# Reading a nanobody's interface with TfdS

The target, from the Clostridium HTH-type transcriptional regulator TfdS: MQIDKIIYFISVADNLNFTKVAQECHLAQPVISQQINSLGAEVGFQLFIRTSKSVVLTEAGKVFYEEVKNVVEGYKNAVRKAESVAFGFKGLITIGICGALKKFFCHKF

The starting binder, a 116-residue nanobody: EVQLVESGGGQVETGGSLRLSCQASGSTSSINNMAWFRQRPGKEREFVATIIFRYGRPTYGSSVKGRFTISRDNAKSTVYLQMNSLKPEDTAVYYCYALYSGRTSWGQGTQVTVSS

Backbone model:
């Protein structure tokens, strides 16, 4: 399971819109859709209820959303702490520097 | 645990404007995003707009982009939908939505009617 798929899933749940997430990540919309379908197949349940007019979380998707946000935050914190050791910075400076995660983050705004 | 109350619906002429409000109460500090959906009689519920609560970042459905603006007032736990250049196609019941703590809440809806 790739952390990128989880980040895309969280972003679609936040935006309720595949096209917006694709734009922010500089990817084609079918790529985002494929990544989320792959994640659903890996976990063994549907993540979204999709129609031509909307996308919302399934009941399982709501639970997964809440739990995987903690996983992503834990991953970011692990990288931040390791960077502090690797580059000799003390804790106050590492918050904005996440080189290992740059390709996992989509458009910030 | 989050209750949502919509207001501001009504009747307006084509080309007119309305502003919808949705006030959240209860566990409002746990809100991840809030959104507006709409539903015409006999049609599927349609995404209109959402705002990511932490960052204030909006996303719009293609049918309303450029005409509608979602905004928030964190002090009042309220989101707004400013609807400009209204068309008869915008006639629907508009529902507020919130995602929070692995749960969702929906408001009861407010009617918007755009006359020709």
């Amino acid at each position: 399971m790739q952390i990128d798929k989880i980040i895309y899933f969280i972003s679609v749940a936040d935006n309720l819109n595949f096209t917006k997430v694709a734009q922010e990540c500089h990817l084609a919309q079918p790529v985002i859709s494929q990544q989320i379908n792959s994640l659903g197949a890996e976990v063994g349940f549907q993540l979204f209820i999709r129609t031509s007019k909307s996308v919302v979380l399934t009941e399982a998707g709501k639970v997964f959303y809440e739990e995987v946000k903690n996983v992503v935050e834990g991953y970011k914190n692990a990288v931040r702490k390791a960077e502090s050791v690797a580059f000799g910075f003390k804790g106050l400076i590492t918050i904005g520097i996440c080189g290992a995660l740059k390709k996992f983050f989509c458009h910030k705004f | 645990e989050v209750q949502l109350v919509e207001s501001g619906g009504g009747q307006v002429e084509t080309g007119g404007s309305l502003r919808l409000s949705c006030q959240a109460s209860g566990s409002t500090s746990s809100i991840n995003n809030m959104a507006w959906f709409r539903q015409r009689p006999g049609k599927e519920r349609e995404f209109v707009a959402t705002i990511i609560f932490r960052y204030g970042r909006p996303t719009y459905g293609s049918s309303v982009k450029g005409r509608f603006t979602i905004s928030r007032d964190n002090a009042k736990s309220t989101v707004y939908l400013q609807m400009n250049s209204l068309k008869p196609e915008d006639t629907a019941v508009y529902y507020c939505y919130a995602l929070y703590s692995g749960r969702t809440s929906w408001g009861q809806g407010t009617q918007v009617t755009v006359s020709s």

Numbering runs sequentially along each chain, without an antibody scheme. The binder's framework residues Phe37, Phe47 and Tyr97 gather around target Leu16. Its CDR1 loop meets target Ala13, Asp14 and Tyr65, CDR2 lies against target Asp14, Asn15 and their neighbours, and CDR3 reaches the target helix carrying Lys62, Tyr65 and Glu66.

Every structure and every change in binding here is computed rather than measured. Each trial mutates the working design, the best so far.

## Trial 1: Gly102Gln

Problem: The backbone of binder Gly102, in CDR3, hydrogen-bonds to target Glu66. Should glutamine here bind worse?

Solution: Yes, far worse by prediction, with no reliable binding pose. The loop may need glycine's flexibility or small size, and Gly102 stays.

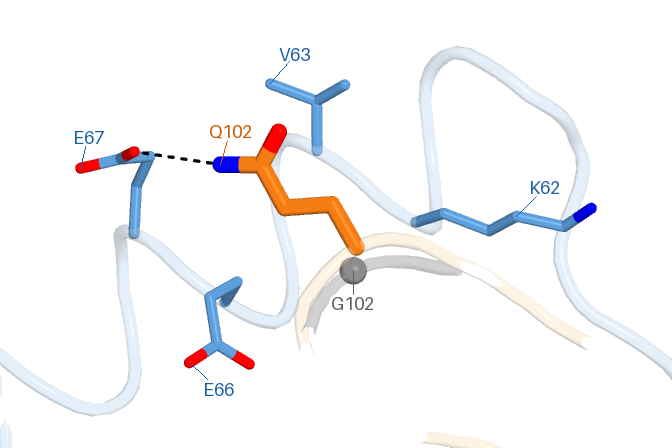
Gly102Gln near target Lys62, Val63, Glu66 and Glu67, with the old side chain gray, the new orange and target residues blue. Here and below, any dashes link polar atoms that lie close in one sampled model; the text counts only contacts that most of the models share.

## Trial 2: Ile52Ser

Problem: Binder Ile52, in CDR2, rests against target Asp14. Does serine at least match it?

Solution: No, predicted binding falls far short, and the binder's placement becomes uncertain. Serine is probably too short to preserve the packing.

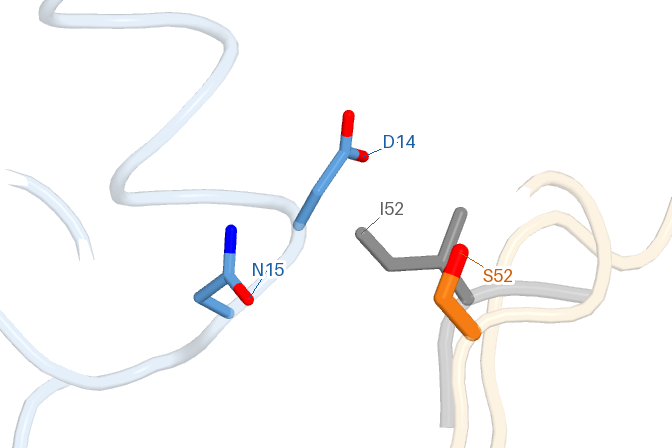
Ile52Ser beside target Asp14 and Asn15.

## Trial 3: Ala35Asn

Problem: Binder Ala35, in CDR1, grazes target Leu16. Does asparagine strengthen, weaken or preserve binding?

Solution: It weakens it greatly, by this estimate, and no convincing complex emerges. A larger, polar group may fit poorly beside the hydrophobic leucine.

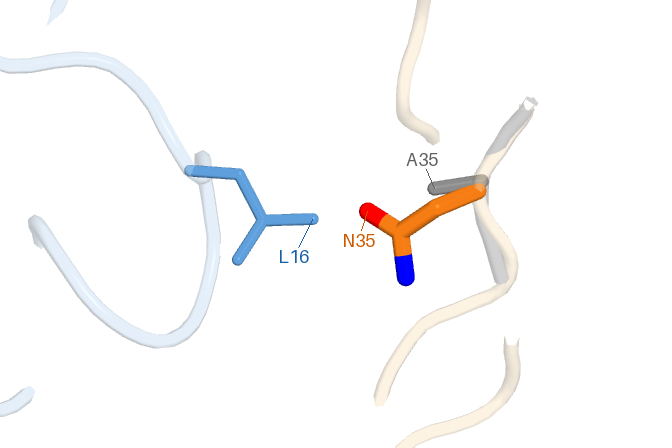
Ala35Asn, overlaid on the earlier pose, with target Leu16.

## Trial 4: Thr50Lys

Problem: Binder Thr50, in CDR2, sits against target Asn15. Does lysine improve binding?

Solution: No, computed binding declines sharply, leaving no dependable pose. This spot plausibly lacks room for a long, charged side chain.

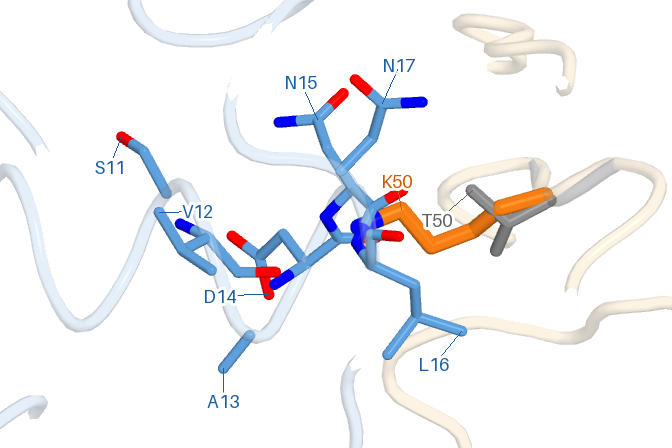
Thr50Lys, overlaid on the earlier pose, with target Ser11 through Asn17.

## Trial 5: Asn32Asp

Problem: Binder Asn32, in CDR1, leans on target Tyr65. Would aspartate leave binding unaffected?

Solution: No, predicted binding drops steeply, and the interface is unresolved. Since the shape hardly changes, repulsion from nearby target Glu66 is a reasonable suspect.

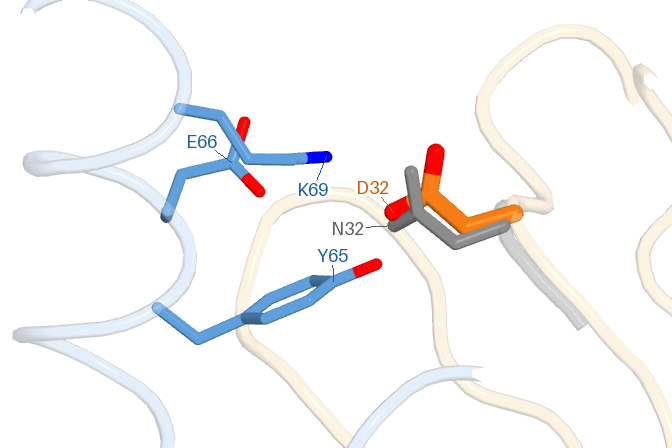
Asn32Asp, overlaid on the earlier pose, with target Tyr65, Glu66 and Lys69.

## Trial 6: Thr104Asp

Problem: Binder Thr104, in CDR3, touches and hydrogen-bonds to target Lys62. Does the aspartate variant bind more tightly or more loosely?

Solution: More tightly, as modelled, so Thr104Asp enters the working design. Asp104 keeps the packing and forms a salt bridge with target Lys62, which binder Leu99 now also contacts. These gains apparently outweigh two costs: Asp104 approaches the like charge of target Glu59, and binder Gly102 loses its hydrogen bond to target Glu66.

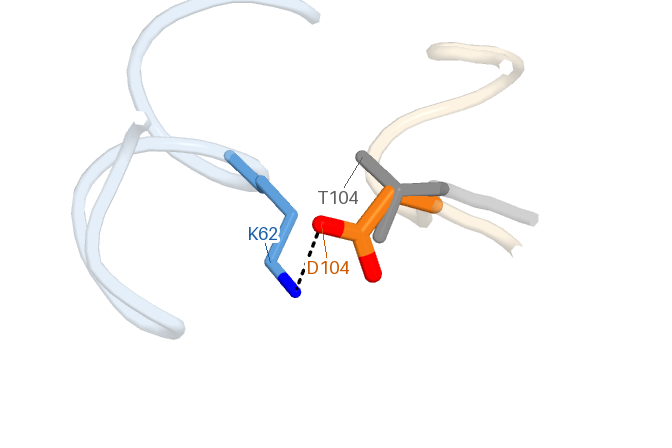
Thr104Asp beside target Lys62.

## Trial 7: Thr50Lys

Problem: With Asp104 in place, binder Thr50 still contacts target Asn15. Should lysine bind worse than the working design?

Solution: Yes, far worse by prediction, again without a credible pose. The CDR3 mutation seems to do nothing for the suspected crowding here.

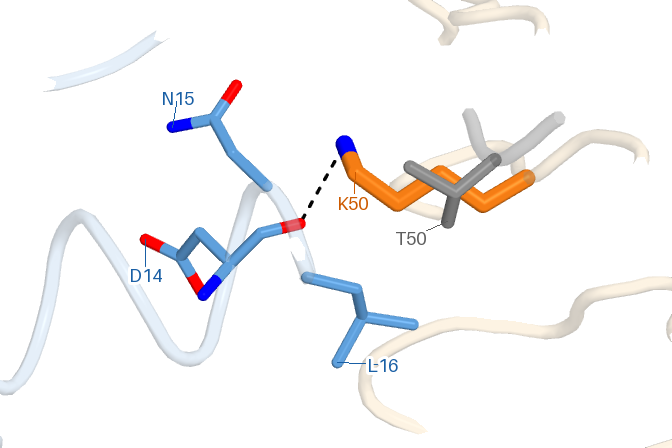
Thr50Lys beside target Asp14, Asn15 and Leu16.

## Trial 8: Asn32Thr

Problem: Binder Asn32 lies against target Tyr65. Is threonine at least as good?

Solution: No, it falls far short in the prediction, with no clear docking arrangement. Threonine is neutral, so charge cannot be the only issue here; its branched shape may suit the tyrosine ring poorly.

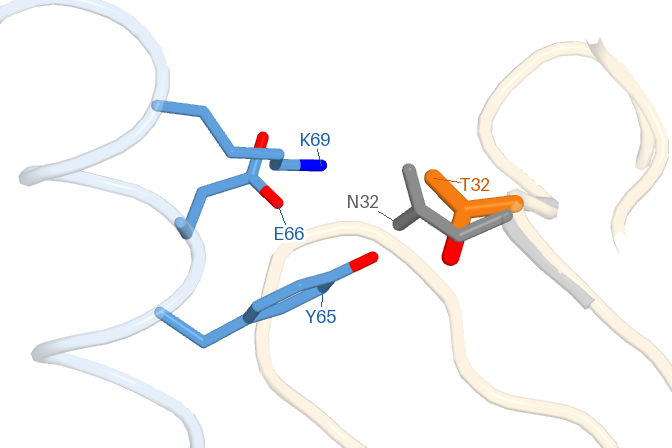
Asn32Thr, overlaid on the earlier pose, with target Tyr65, Glu66 and Lys69.

## Trial 9: Tyr55Asn

Problem: Binder Tyr55, in CDR2, makes no consistent contact with the target. Does asparagine strengthen, weaken or preserve binding?

Solution: It strengthens it, by this estimate, and Tyr55Asn joins Thr104Asp in the working design. Asn55 has no consistent contact either, but neighbouring binder Arg54 gains a salt bridge with target Asp14. The benefit is probably indirect, perhaps through a change in loop shape.

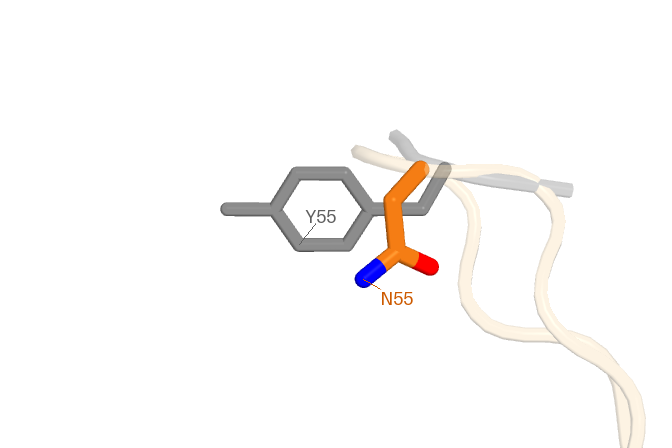
Tyr55Asn, with no target residue close enough to draw.

## Trial 10: Ser101Gly

Problem: Binder Ser101, in CDR3, only brushes target Glu66. Does glycine improve binding?

Solution: No, predicted binding is on a par, and Ser101 stays. Glycine makes similarly faint contact, suggesting that the hydroxyl contributes little.

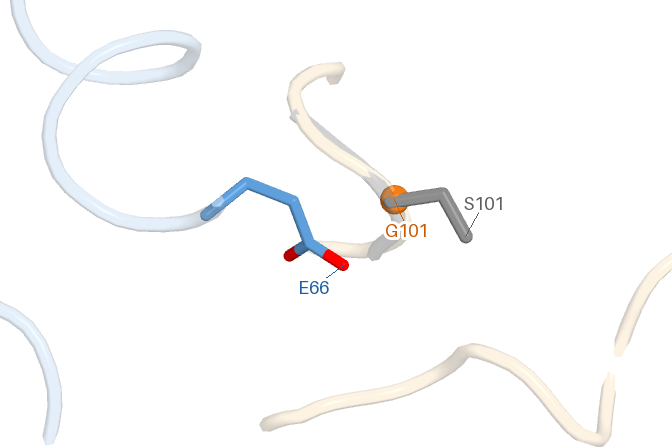
Ser101Gly beside target Glu66.

## Trial 11: Arg54Phe

Problem: Binder Arg54, in CDR2, forms a salt bridge with target Asp14. Would phenylalanine leave binding unaffected?

Solution: No, computed binding drops heavily, and no trustworthy pose remains. An uncharged ring cannot replace the salt bridge, which likely explains part of the loss.

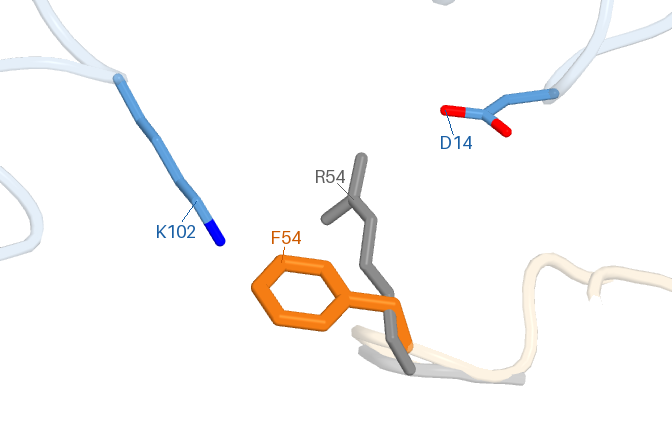
Arg54Phe, overlaid on the earlier pose, with target Asp14 and Lys102.

## Trial 12: Asn33Tyr

Problem: Binder Asn33, in CDR1, hydrogen-bonds to the backbone of target Ala13 and Asp14. Does tyrosine tighten or loosen binding?

Solution: Predicted binding is much looser, with the placement in doubt. Bonds to backbone demand precise geometry, which a bulky ring probably cannot reproduce.

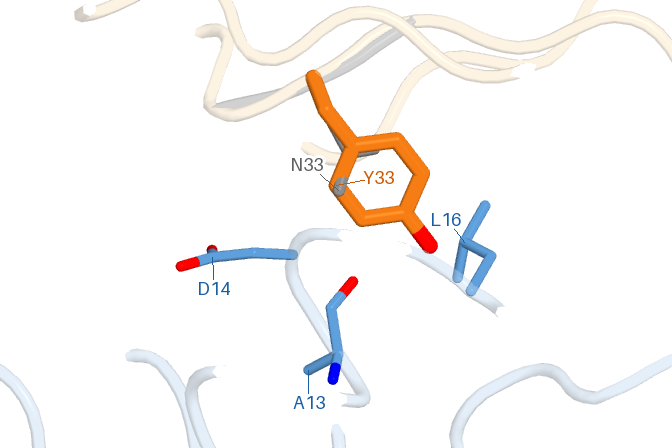
Asn33Tyr, overlaid on the earlier pose, with target Ala13, Asp14 and Leu16.

## Trial 13: Leu99Val

Problem: Binder Leu99, in CDR3, nestles among target Leu57, Lys62 and Tyr65. Should valine bind worse?

Solution: Yes, far worse as modelled, without a well-defined complex. Valine is also hydrophobic, but presumably too short to fill this space.

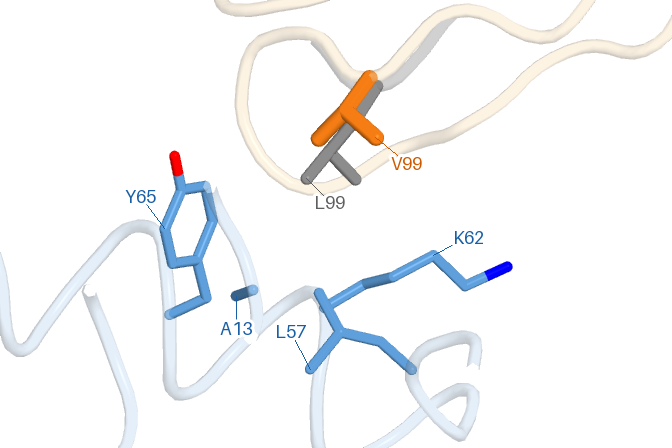
Leu99Val, overlaid on the earlier pose, with target Ala13, Leu57, Lys62 and Tyr65.

## Trial 14: Thr59Phe

Problem: Binder Thr59, in CDR2, hydrogen-bonds to target Asn15 and touches target Asn17 and Lys20. Does phenylalanine at least match it?

Solution: No, expected binding falls far short, and the pose is uncertain. Phenylalanine lacks the hydrogen-bonding hydroxyl and may crowd this polar patch.

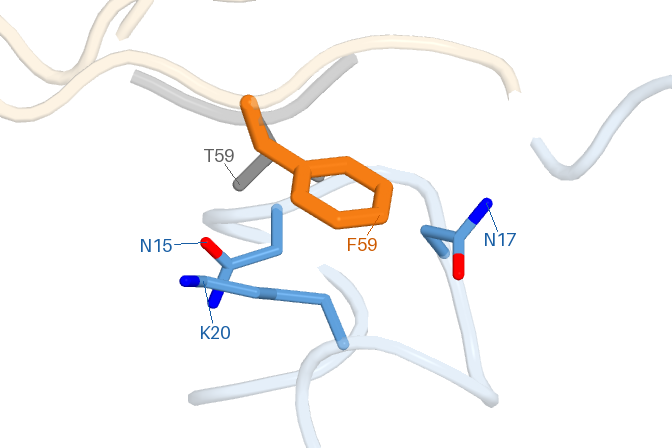
Thr59Phe beside target Asn15, Asn17 and Lys20.

## Trial 15: Asn32Arg

Problem: Binder Asn32 contacts target Tyr65. Does arginine strengthen, weaken or preserve binding?

Solution: It weakens it, by this estimate, though less than aspartate or threonine. Arg32 keeps the tyrosine contact and forms a salt bridge with target Glu66, but approaches the positive target Lys69. Repulsion or added bulk may outweigh the new bridge.

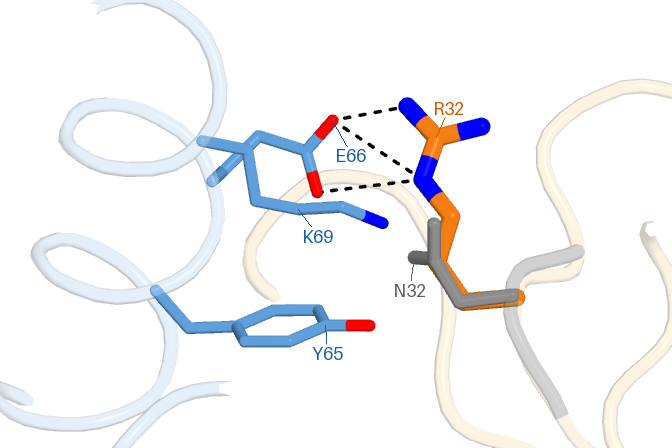
Asn32Arg beside target Tyr65, Glu66 and Lys69.

## Trial 16: Asn32Asp

Problem: Binder Asn32 remains against target Tyr65. Does aspartate improve binding now that the working design carries Asn55 and Asp104?

Solution: No, predicted binding again declines sharply, with no reliable pose. With both charges nearby on the target, this position seems to favor asparagine's neutrality and shape.

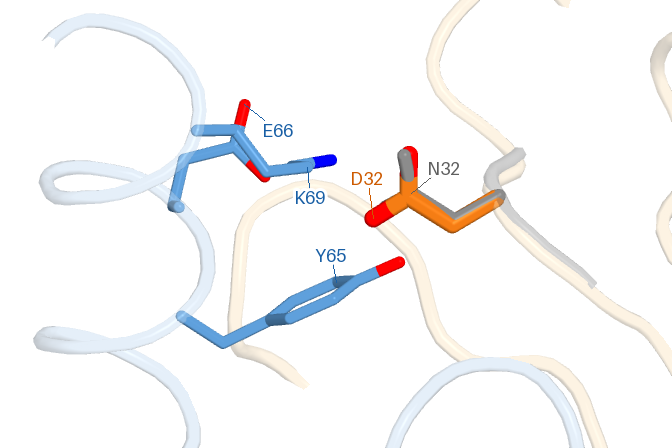
Asn32Asp, overlaid on the earlier pose, with target Tyr65, Glu66 and Lys69.

## Trial 17: Ile52Arg

Problem: Binder Ile52 presses against target Asp14. Would arginine leave binding unaffected?

Solution: Yes, essentially so by prediction, and Ile52 stays. Arg52 preserves the packing and forms a salt bridge with target Asp14, while binder Thr59 gains packing against target Asn15. However, binder Arg54 loses its own bridge to that aspartate, so one charge pair appears simply to replace another.

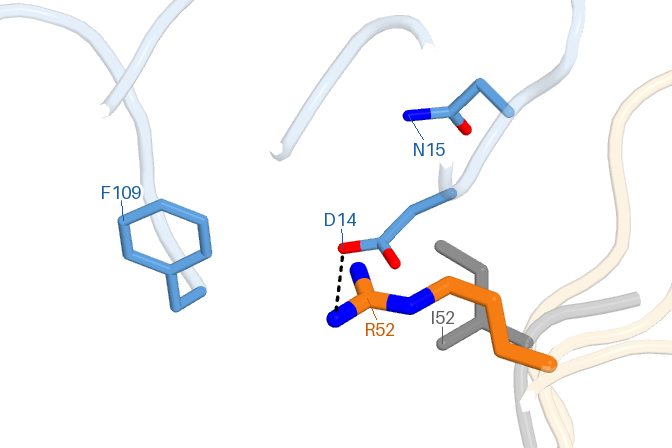
Ile52Arg beside target Asp14, Asn15 and Phe109.

## Trial 18: Arg103Trp

Problem: Binder Arg103, in CDR3, lightly touches target Lys62. Does the tryptophan variant bind more tightly or more loosely?

Solution: Much more loosely, as computed, with no convincing complex. So faint a contact does not explain the loss; the large ring might disturb the loop.

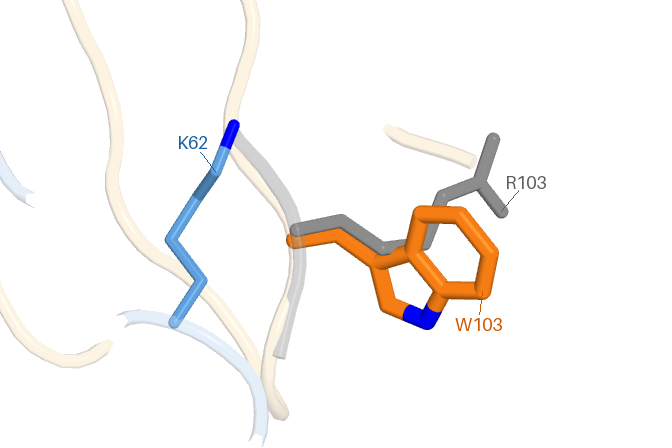
Arg103Trp, overlaid on the earlier pose, with target Lys62.

## Trial 19: Arg103His

Problem: Binder Arg103 still just grazes target Lys62. Should histidine bind worse?

Solution: No, predicted binding is about the same, and Arg103 stays. His103 keeps the glancing contact, suggesting that arginine's charge is dispensable and a smaller ring is tolerated.

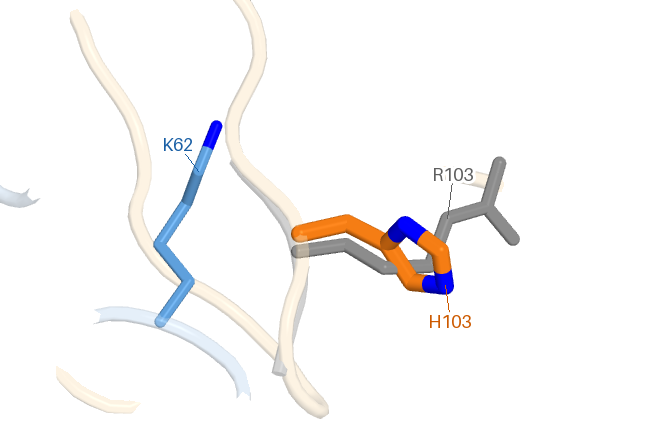
Arg103His beside target Lys62.

## What TfdS wants from a binder

The best design carries Tyr55Asn and Thr104Asp and is predicted to bind far better than the start: EVQLVESGGGQVETGGSLRLSCQASGSTSSINNMAWFRQRPGKEREFVATIIFRNGRPTYGSSVKGRFTISRDNAKSTVYLQMNSLKPEDTAVYYCYALYSGRDSWGQGTQVTVSS

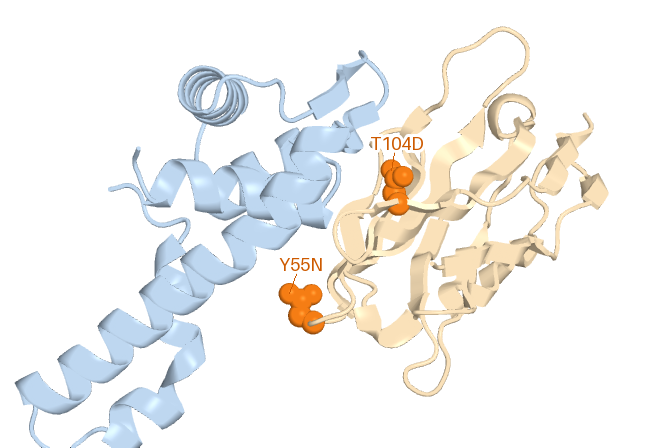
The final complex, with the target pale blue, the binder pale orange and the Tyr55Asn and Thr104Asp side chains as orange spheres.

The predictions favor hydrophobic packing surrounded by well-fitted polar groups. Binder Phe37, Phe47 and Tyr97, untested here, cover target Leu16, while position 99 appears to need leucine's reach toward target Leu57, Lys62 and Tyr65. Compact, neutral residues are favored at binder Asn32, against target Tyr65, and at binder Asn33, Thr50 and Thr59, along target Ala13 to Lys20.

They also favor pairing binder Asp104 with target Lys62 and binder Arg54 with target Asp14, the latter apparently helped by Asn55. Binder position 52 seems to need enough length to pack, which isoleucine and arginine both supply.

The predictions argue against added bulk at binder positions 33, 35, 50, 59 and 102, shorter side chains at 52 and 99, charge or threonine at 32, phenylalanine at 54 and tryptophan at 103. A new salt bridge may bring no predicted gain when it displaces another, so each mutation is best judged together with its neighbours.